# Editing a minibinder against a Pseudoalteromonas GRAM domain-containing protein

Target, a GRAM domain-containing protein from Pseudoalteromonas (possibly one domain of it): MQEQIILSSSAINQVGAAKCDGTLSITTQHLEFKPLNTQLSLGSIKLDRNEIESAEPCIGTGGGIIPISADAIKITLKNKKQYEFILTNKEVWLQQLNN

Starting minibinder, 94 residues: DRVLEKVIEELEEAYERYGGSKRRFFLAARKVVYNAIEEETNPEVIEFLENLYDDIDALLLAIRIGNDNFSVKRILNLMKRAIERFIRKLEAQQ

A model of the two together, with the target as the first chain:
Amino acid sequence: MQEQIILSSSAINQVGAAKCDGTLSITTQHLEFKPLNTQLSLGSIKLDRNEIESAEPCIGTGGGIIPISADAIKITLKNKKQYEFILTNKEVWLQQLNN
Amino acid sequence: DRVLEKVIEELEEAYERYGGSKRRFFLAARKVVYNAIEEETNPEVIEFLENLYDDIDALLLAIRIGNDNFSVKRILNLMKRAIERFIRKLEAQQ
Repeated sequence: MQEQIILSSSAINQVGAAKCDGTLSITTQHLEFKPLNTQLSLGSIKLDRNEIESAEPCIGTGGGIIPISADAIKITLKNKKQYEFILTNKEVWLQQLNN
Repeated sequence: DRVLEKVIEELEEAYERYGGSKRRFFLAARKVVYNAIEEETNPEVIEFLENLYDDIDALLLAIRIGNDNFSVKRILNLMKRAIERFIRKLEAQQ
């Protein structure tokens, strides 16, 4: 069965203070993050949707001097590994990931 | 700290010049903080400025993707207040 993109948008992968912008996509089978610059980024992420245990809202951060509080989501895998993405329309993403 | 007081002044000047554009203001603000890091010699102040630089970077990334429901003036005031608090902290250590 050919995968279809269900949702795709610009996003920022957040690992503590480290940030990488790119594109976050949900397909029928995968959640995929593709960095804009593959040579200088945290790397591509491709997750089987069956490995995702939950998704919940979280907060985008910076250096901690001022509160930037950007809307983000946190994805927890069944193996307890976690990924965070700053994005727009977090409710739409959460609906897709938790259905 | 004379470098930190200069940062406040230069952030205000950036606001006067570029405050009508989120992107232009924060690009200018990032340059102000970067130049201050290069000028400063106190490692505690450098760490504070590096952390502030990272906040501005995060804001620029958020602006790029459209997650930008904040005002330039509000963020300017937050930055100024944070710097003023840090200056008072340094003075209390003397």

The site has two parts. A target loop runs from Gly62, Gly63 and Gly64 into the hydrophobic Ile65, Ile66, Pro67 and Ile68, while neighboring strands present Ser10, Ala11, Ile12, Lys19, Asp21 and Ile86. The binder's third helix spans both parts, and its fourth helix meets the loop. All structures and binding outcomes here are inferred by computation, not observed.

Each variant is built on and compared with the working design, meaning the best so far.

## Met79Ala

Met79Ala leaves predicted binding about the same. The fourth-helix methionine rests against target Ile66, which alanine only grazes. Binder Leu78 also loses Ile66, but binder Leu52 picks it up, perhaps compensating. The working design keeps methionine.

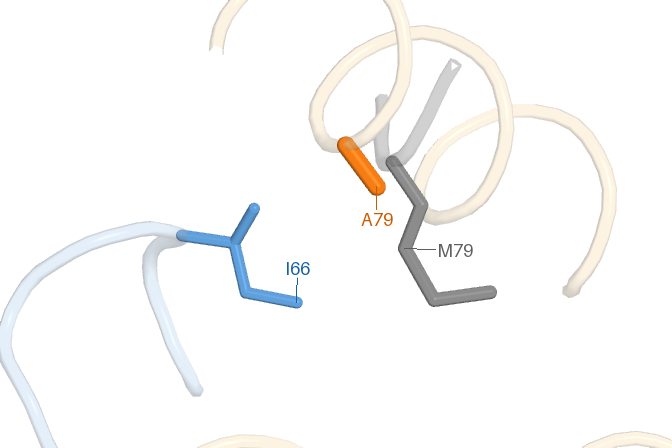
Met79Ala beside target Ile66, with the old side chain gray, the new one orange and target residues blue. Throughout, dashed lines are the polar contacts of just the one model drawn; only those that persist from model to model count as bonds in the text.

## Leu78Met

With Leu78Met, the prediction comes out level. Either side chain reaches from the fourth helix to target Ile66 and Pro67, so one medium-sized hydrophobic residue seems to stand in for another. Leucine stays.

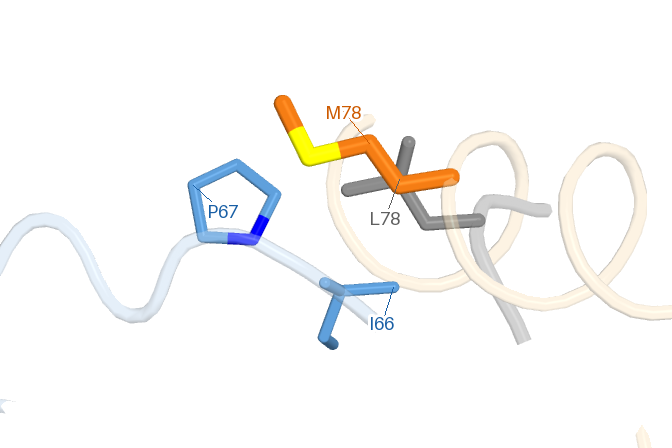
Leu78Met with target Ile66 and Pro67.

## Phe48Thr and Leu78Tyr

Together, Phe48Thr and Leu78Tyr are predicted to impair binding, and both are dropped. On the third helix, the small, polar threonine gives up most of phenylalanine's contact with target Ile65, while tyrosine still meets target Ile66 and Pro67. Lost hydrophobic cover is a plausible cause, though neither edit is tested alone.

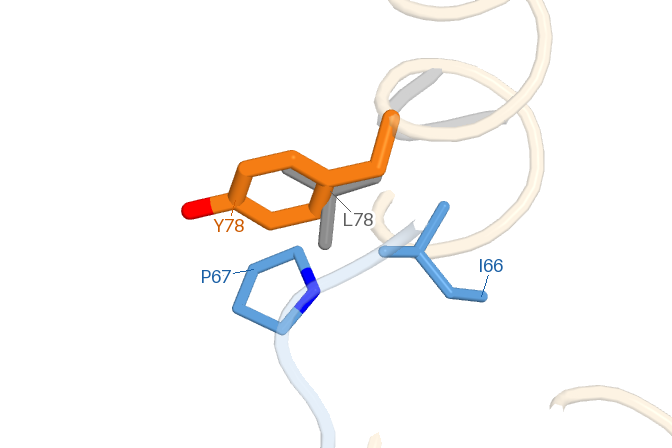
Leu78Tyr with target Ile66 and Pro67.

## Ala62Val

Ala62Val comes out ahead in the prediction and enters the working design. Alanine, late in the third helix, only brushes target Ile12. Valine also comes lightly against target Ile68, Ala70 and Ile86, probably filling some spare hydrophobic space.

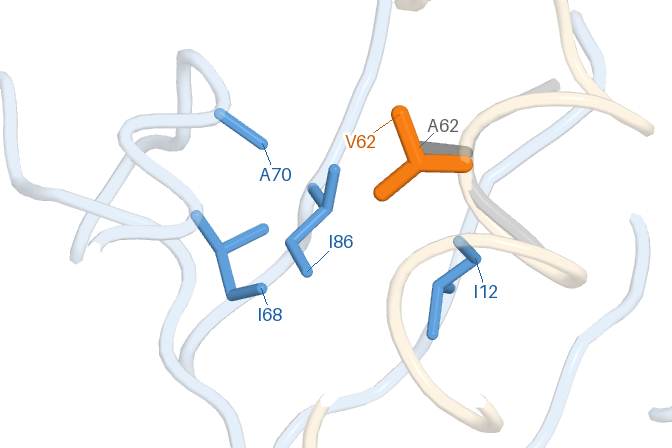
Ala62Val among target Ile12, Ile68, Ala70 and Ile86.

## Leu61Ile

The Leu61Ile variant is expected to be a far weaker binder and is set aside. This third-helix leucine lies against target Ile12, Lys19 and Asp21, and isoleucine loses Asp21. Branching closer to the backbone may fit these strands poorly, despite the similar chemistry.

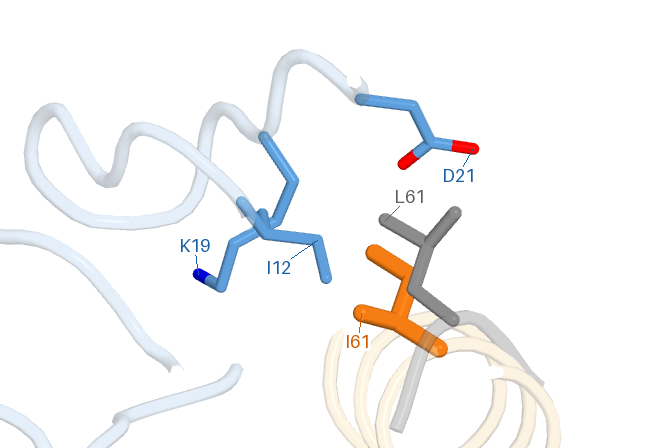
Leu61Ile with target Ile12, Lys19 and Asp21.

## Asp54Asn and Ile75Phe

Pairing Asp54Asn with Ile75Phe makes no clear difference to predicted binding. Binder position 54 only skims the target's glycines either way. The fourth-helix phenylalanine turns a marginal contact into packing against target Ile66 and Ile68, while binder Asn67 loses its hydrogen bond to the backbone of target Asp71. These changes may offset each other, and neither edit is kept.

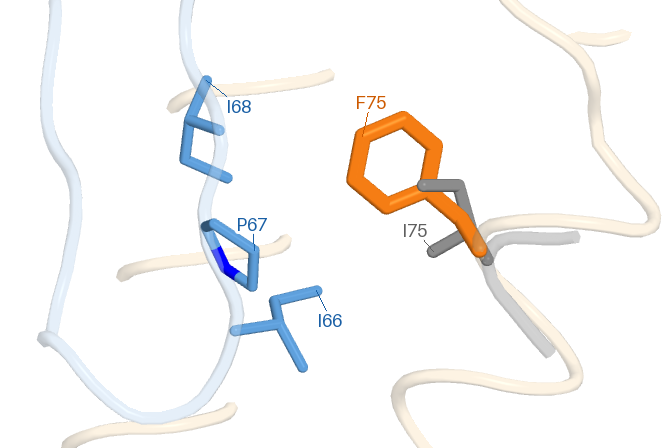
Ile75Phe with target Ile66, Pro67 and Ile68.

## Asn51Gln and Ile65Tyr

Asn51Gln with Ile65Tyr falls far behind in the prediction and is discarded. In the working design, binder Asn51 meets target Gly63 and Ile65, and binder Ile65 sits against target Ser10, Ile12 and Ile86. The variant cannot be placed reliably on the target, so crowding by the bulky tyrosine is only a guess.

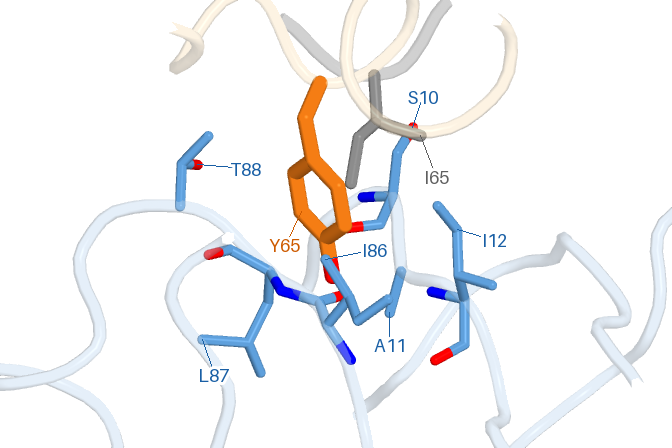
Ile65Tyr overlaid on the earlier design's pose, near target Ser10, Ile12 and Ile86.

## Leu52Met, Asp54Tyr and Leu59Trp

A weaker binder is expected from Leu52Met, Asp54Tyr and Leu59Trp, so none carries forward. Methionine retains target Ile65, and tyrosine remains peripheral. Tryptophan keeps leucine's contact with target Ile68, adds Pro67 and Ser69, and hydrogen-bonds to Pro67's backbone, but binder Leu78 loses target Ile66. With contacts mostly gained, the setback has no clear explanation.

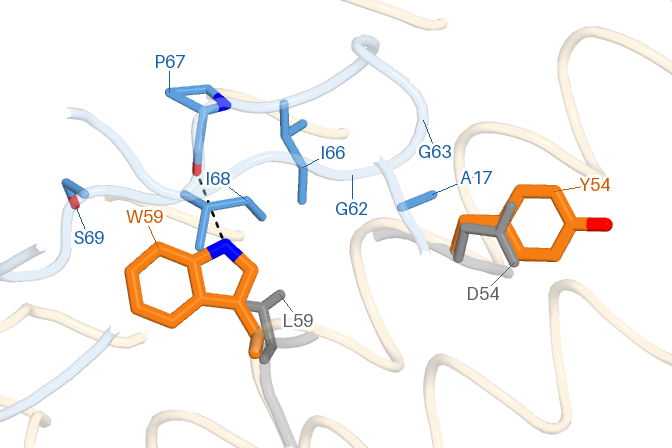
Leu59Trp and Asp54Tyr with target residues including Gly63, Pro67, Ile68 and Ser69.

## Asp55Asn

Asp55Asn is predicted to impair binding severely. From the third helix, aspartate hydrogen-bonds to the backbone of target Gly63, Gly64, Ile65 and Ile66. Asparagine bonds to Gly62, Ile65 and Ile66 instead and packs less widely. The loop probably cradles the carboxylate with backbone NH groups, an arrangement less suited to a neutral amide. Aspartate stays.

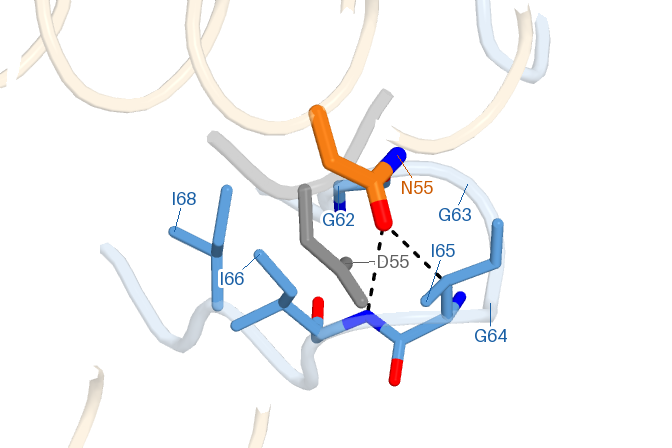
Asp55Asn with target Gly62 through Ile66, plus Ile68.

## Ala58Leu and Val62Leu

Ala58Leu and Val62Leu are predicted to improve binding, and both join the working design. Where alanine hardly reaches the target, Leu58 lies against its Lys19, Thr61, Gly62 and Ile68. One helical turn along, Leu62 replaces valine's glancing contacts with firmer packing on target Ala70. Better filling between loop and strands seems to outweigh binder Asn67's lost hydrogen bonds to the target backbone, though neither leucine can be credited separately.

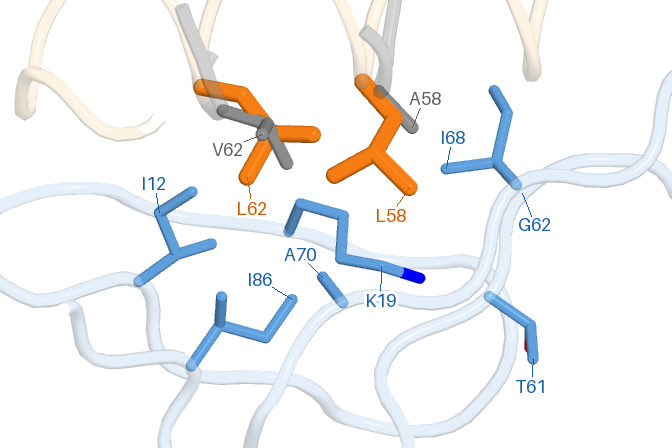
Ala58Leu and Val62Leu with target residues including Lys19, Thr61, Ile68 and Ala70.

## Leu78Gln

Predicted binding is essentially unchanged by Leu78Gln, which is not adopted. Glutamine covers target Ile66 and Pro67 as leucine does, suggesting that this position tolerates a polar tip.

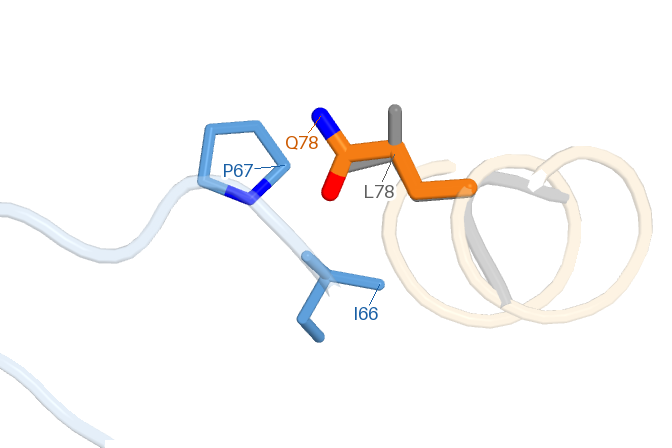
Leu78Gln with target Ile66 and Pro67.

## Leu62Val, Arg64Tyr and Ile65Val

The variant with Leu62Val, Arg64Tyr and Ile65Val comes out far behind in the prediction and is dropped. Tyrosine gains packing and a hydrogen bond to the backbone of target Gly22, but forfeits arginine's salt bridge to target Asp21. The shorter Val62 draws back from target Ala70, and Val65 loses target Ile86. Both the missing charge pair and the smaller hydrophobic side chains could contribute.

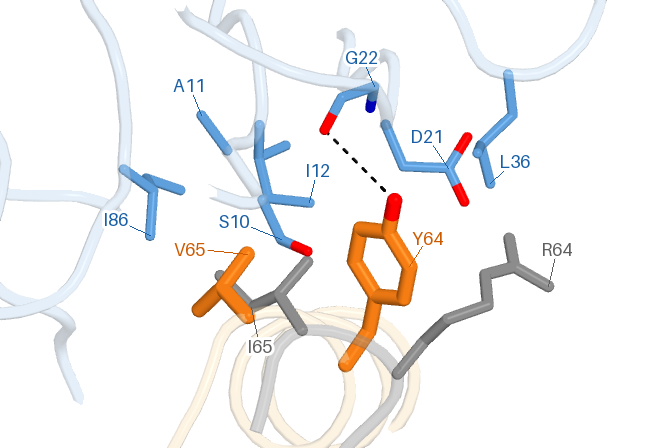
Ile65Val and Arg64Tyr with target residues including Ile12, Asp21, Gly22 and Ile86.

## Leu59Tyr

Leu59Tyr is expected to give a weaker binder, so the working design is unchanged. The third-helix tyrosine keeps leucine's contact with target Ile68 and adds Ile66. These contacts do not explain the decline.

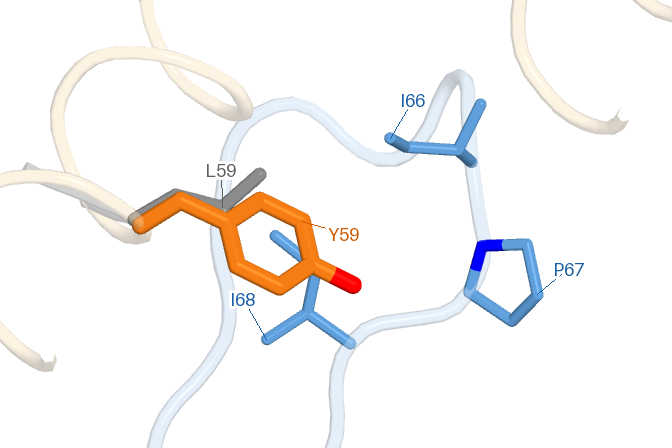
Leu59Tyr with target Ile66, Pro67 and Ile68.

## Asp55Leu and Gly66Gln

Combining Asp55Leu and Gly66Gln is predicted to impair binding greatly, and neither is retained. Leucine still meets target Ile66 and Ile68, but its side chain cannot hydrogen-bond to their loop. Position 66, in a binder loop, only grazes target Thr88 before and after. The lost bonds are the likelier cause, given the Asp55Asn result.

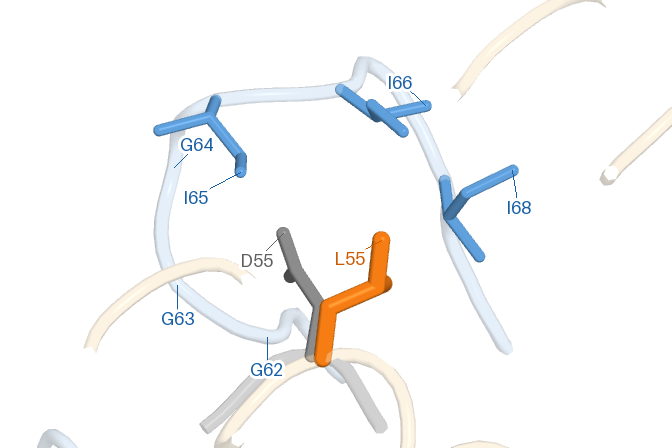
Asp55Leu with target Gly62 through Ile66, plus Ile68.

## Asp55Gln

The prediction puts Asp55Gln far behind, so aspartate remains. Glutamine preserves the backbone hydrogen bonds to target Ile65 and Ile66 but loses those to Gly63 and Gly64. A longer, neutral side chain apparently cannot reproduce aspartate's fit.

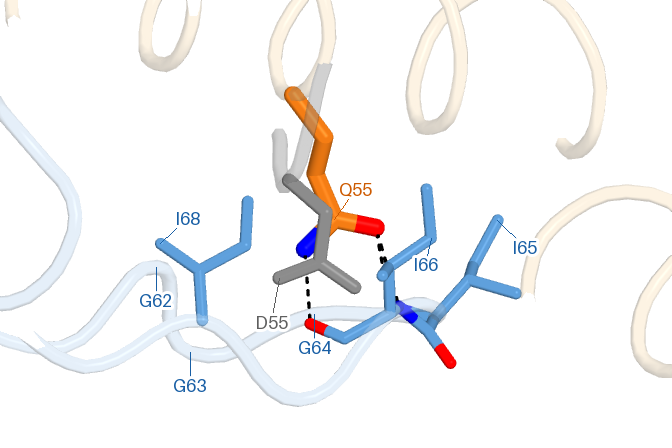
Asp55Gln with target Gly62 through Ile66, plus Ile68.

## Asp54Leu, Ile65Leu and Asn67Leu

Asp54Leu, Ile65Leu and Asn67Leu are expected to make a weaker binder and are left out. Leu54 gains packing on target Gly63, and Leu67 keeps asparagine's contact with target Thr88. However, Leu65 loses target Ile86, and binder Leu58 loses target Lys19. A poorer fit on the strands may be responsible.

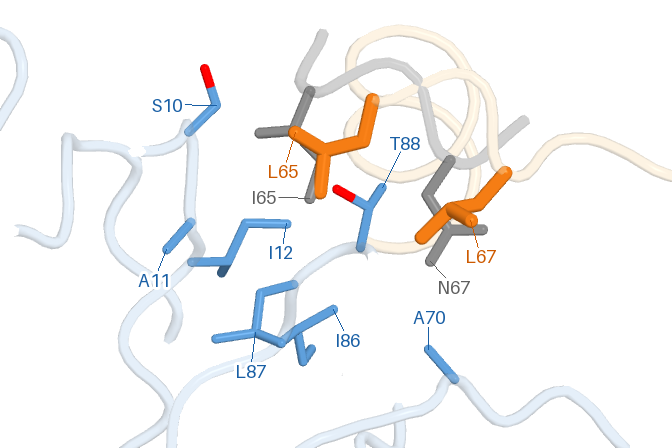
Ile65Leu and Asn67Leu with target residues including Ser10, Ile12, Ile86 and Thr88.

## Leu59Tyr, Asn67Ala and Arg81Glu

Leu59Tyr, Asn67Ala and Arg81Glu come out ahead in the prediction, and all are kept. Tyrosine again adds target Ile66 to Ile68, the loop alanine largely releases target Thr88, and binder Leu78 loses target Pro67. Fourth-helix position 81 has no consistent target contact in either form. Since Leu59Tyr alone falls behind, the gain presumably depends on one or both companion edits, for reasons the contacts do not reveal.

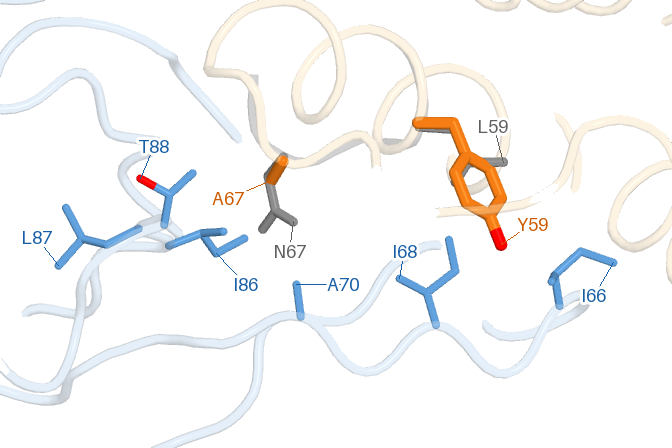
Leu59Tyr and Asn67Ala with target residues including Ile66, Ile68 and Thr88.

## What this target wants

The best design overall: DRVLEKVIEELEEAYERYGGSKRRFFLAARKVVYNAIEEETNPEVIEFLENLYDDIDLYLLLIRIGADNFSVKRILNLMKEAIERFIRKLEAQQ

It carries Ala58Leu, Leu59Tyr, Ala62Leu (by way of valine), Asn67Ala and Arg81Glu. Its interface is modelled confidently, and it is expected to be a far stronger binder than the starting design.

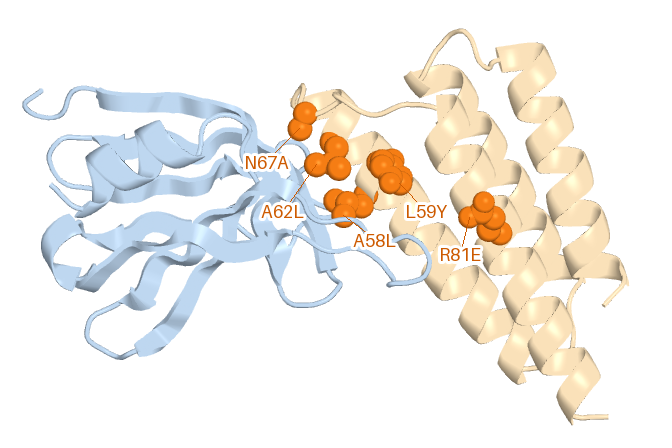
The final complex, with the target pale blue, the binder pale orange and side chains that differ from the start as orange spheres.

The predictions favor a helix that grips both loop and strands. At the loop, they favor binder Asp55 bonding to the target backbone, with Phe48, Asn51 and Leu52 covering target Ile65. On the strands, they favor binder Leu61, Ile65 reaching target Ile86, and Arg64 pairing with target Asp21. Between these patches, they favor leucines at binder positions 58 and 62. The evidence is most direct for Asp55 and Leu61, while the rest comes largely from combined edits.

Binder positions 78 and 79 look more forgiving. The predictions argue against neutral replacements for Asp55, isoleucine at 61 and, less certainly, resizing or reshaping binder Ile65. An aromatic residue at binder position 59 also calls for caution: despite its added contacts, it comes out ahead only as tyrosine alongside Ala67 and Glu81.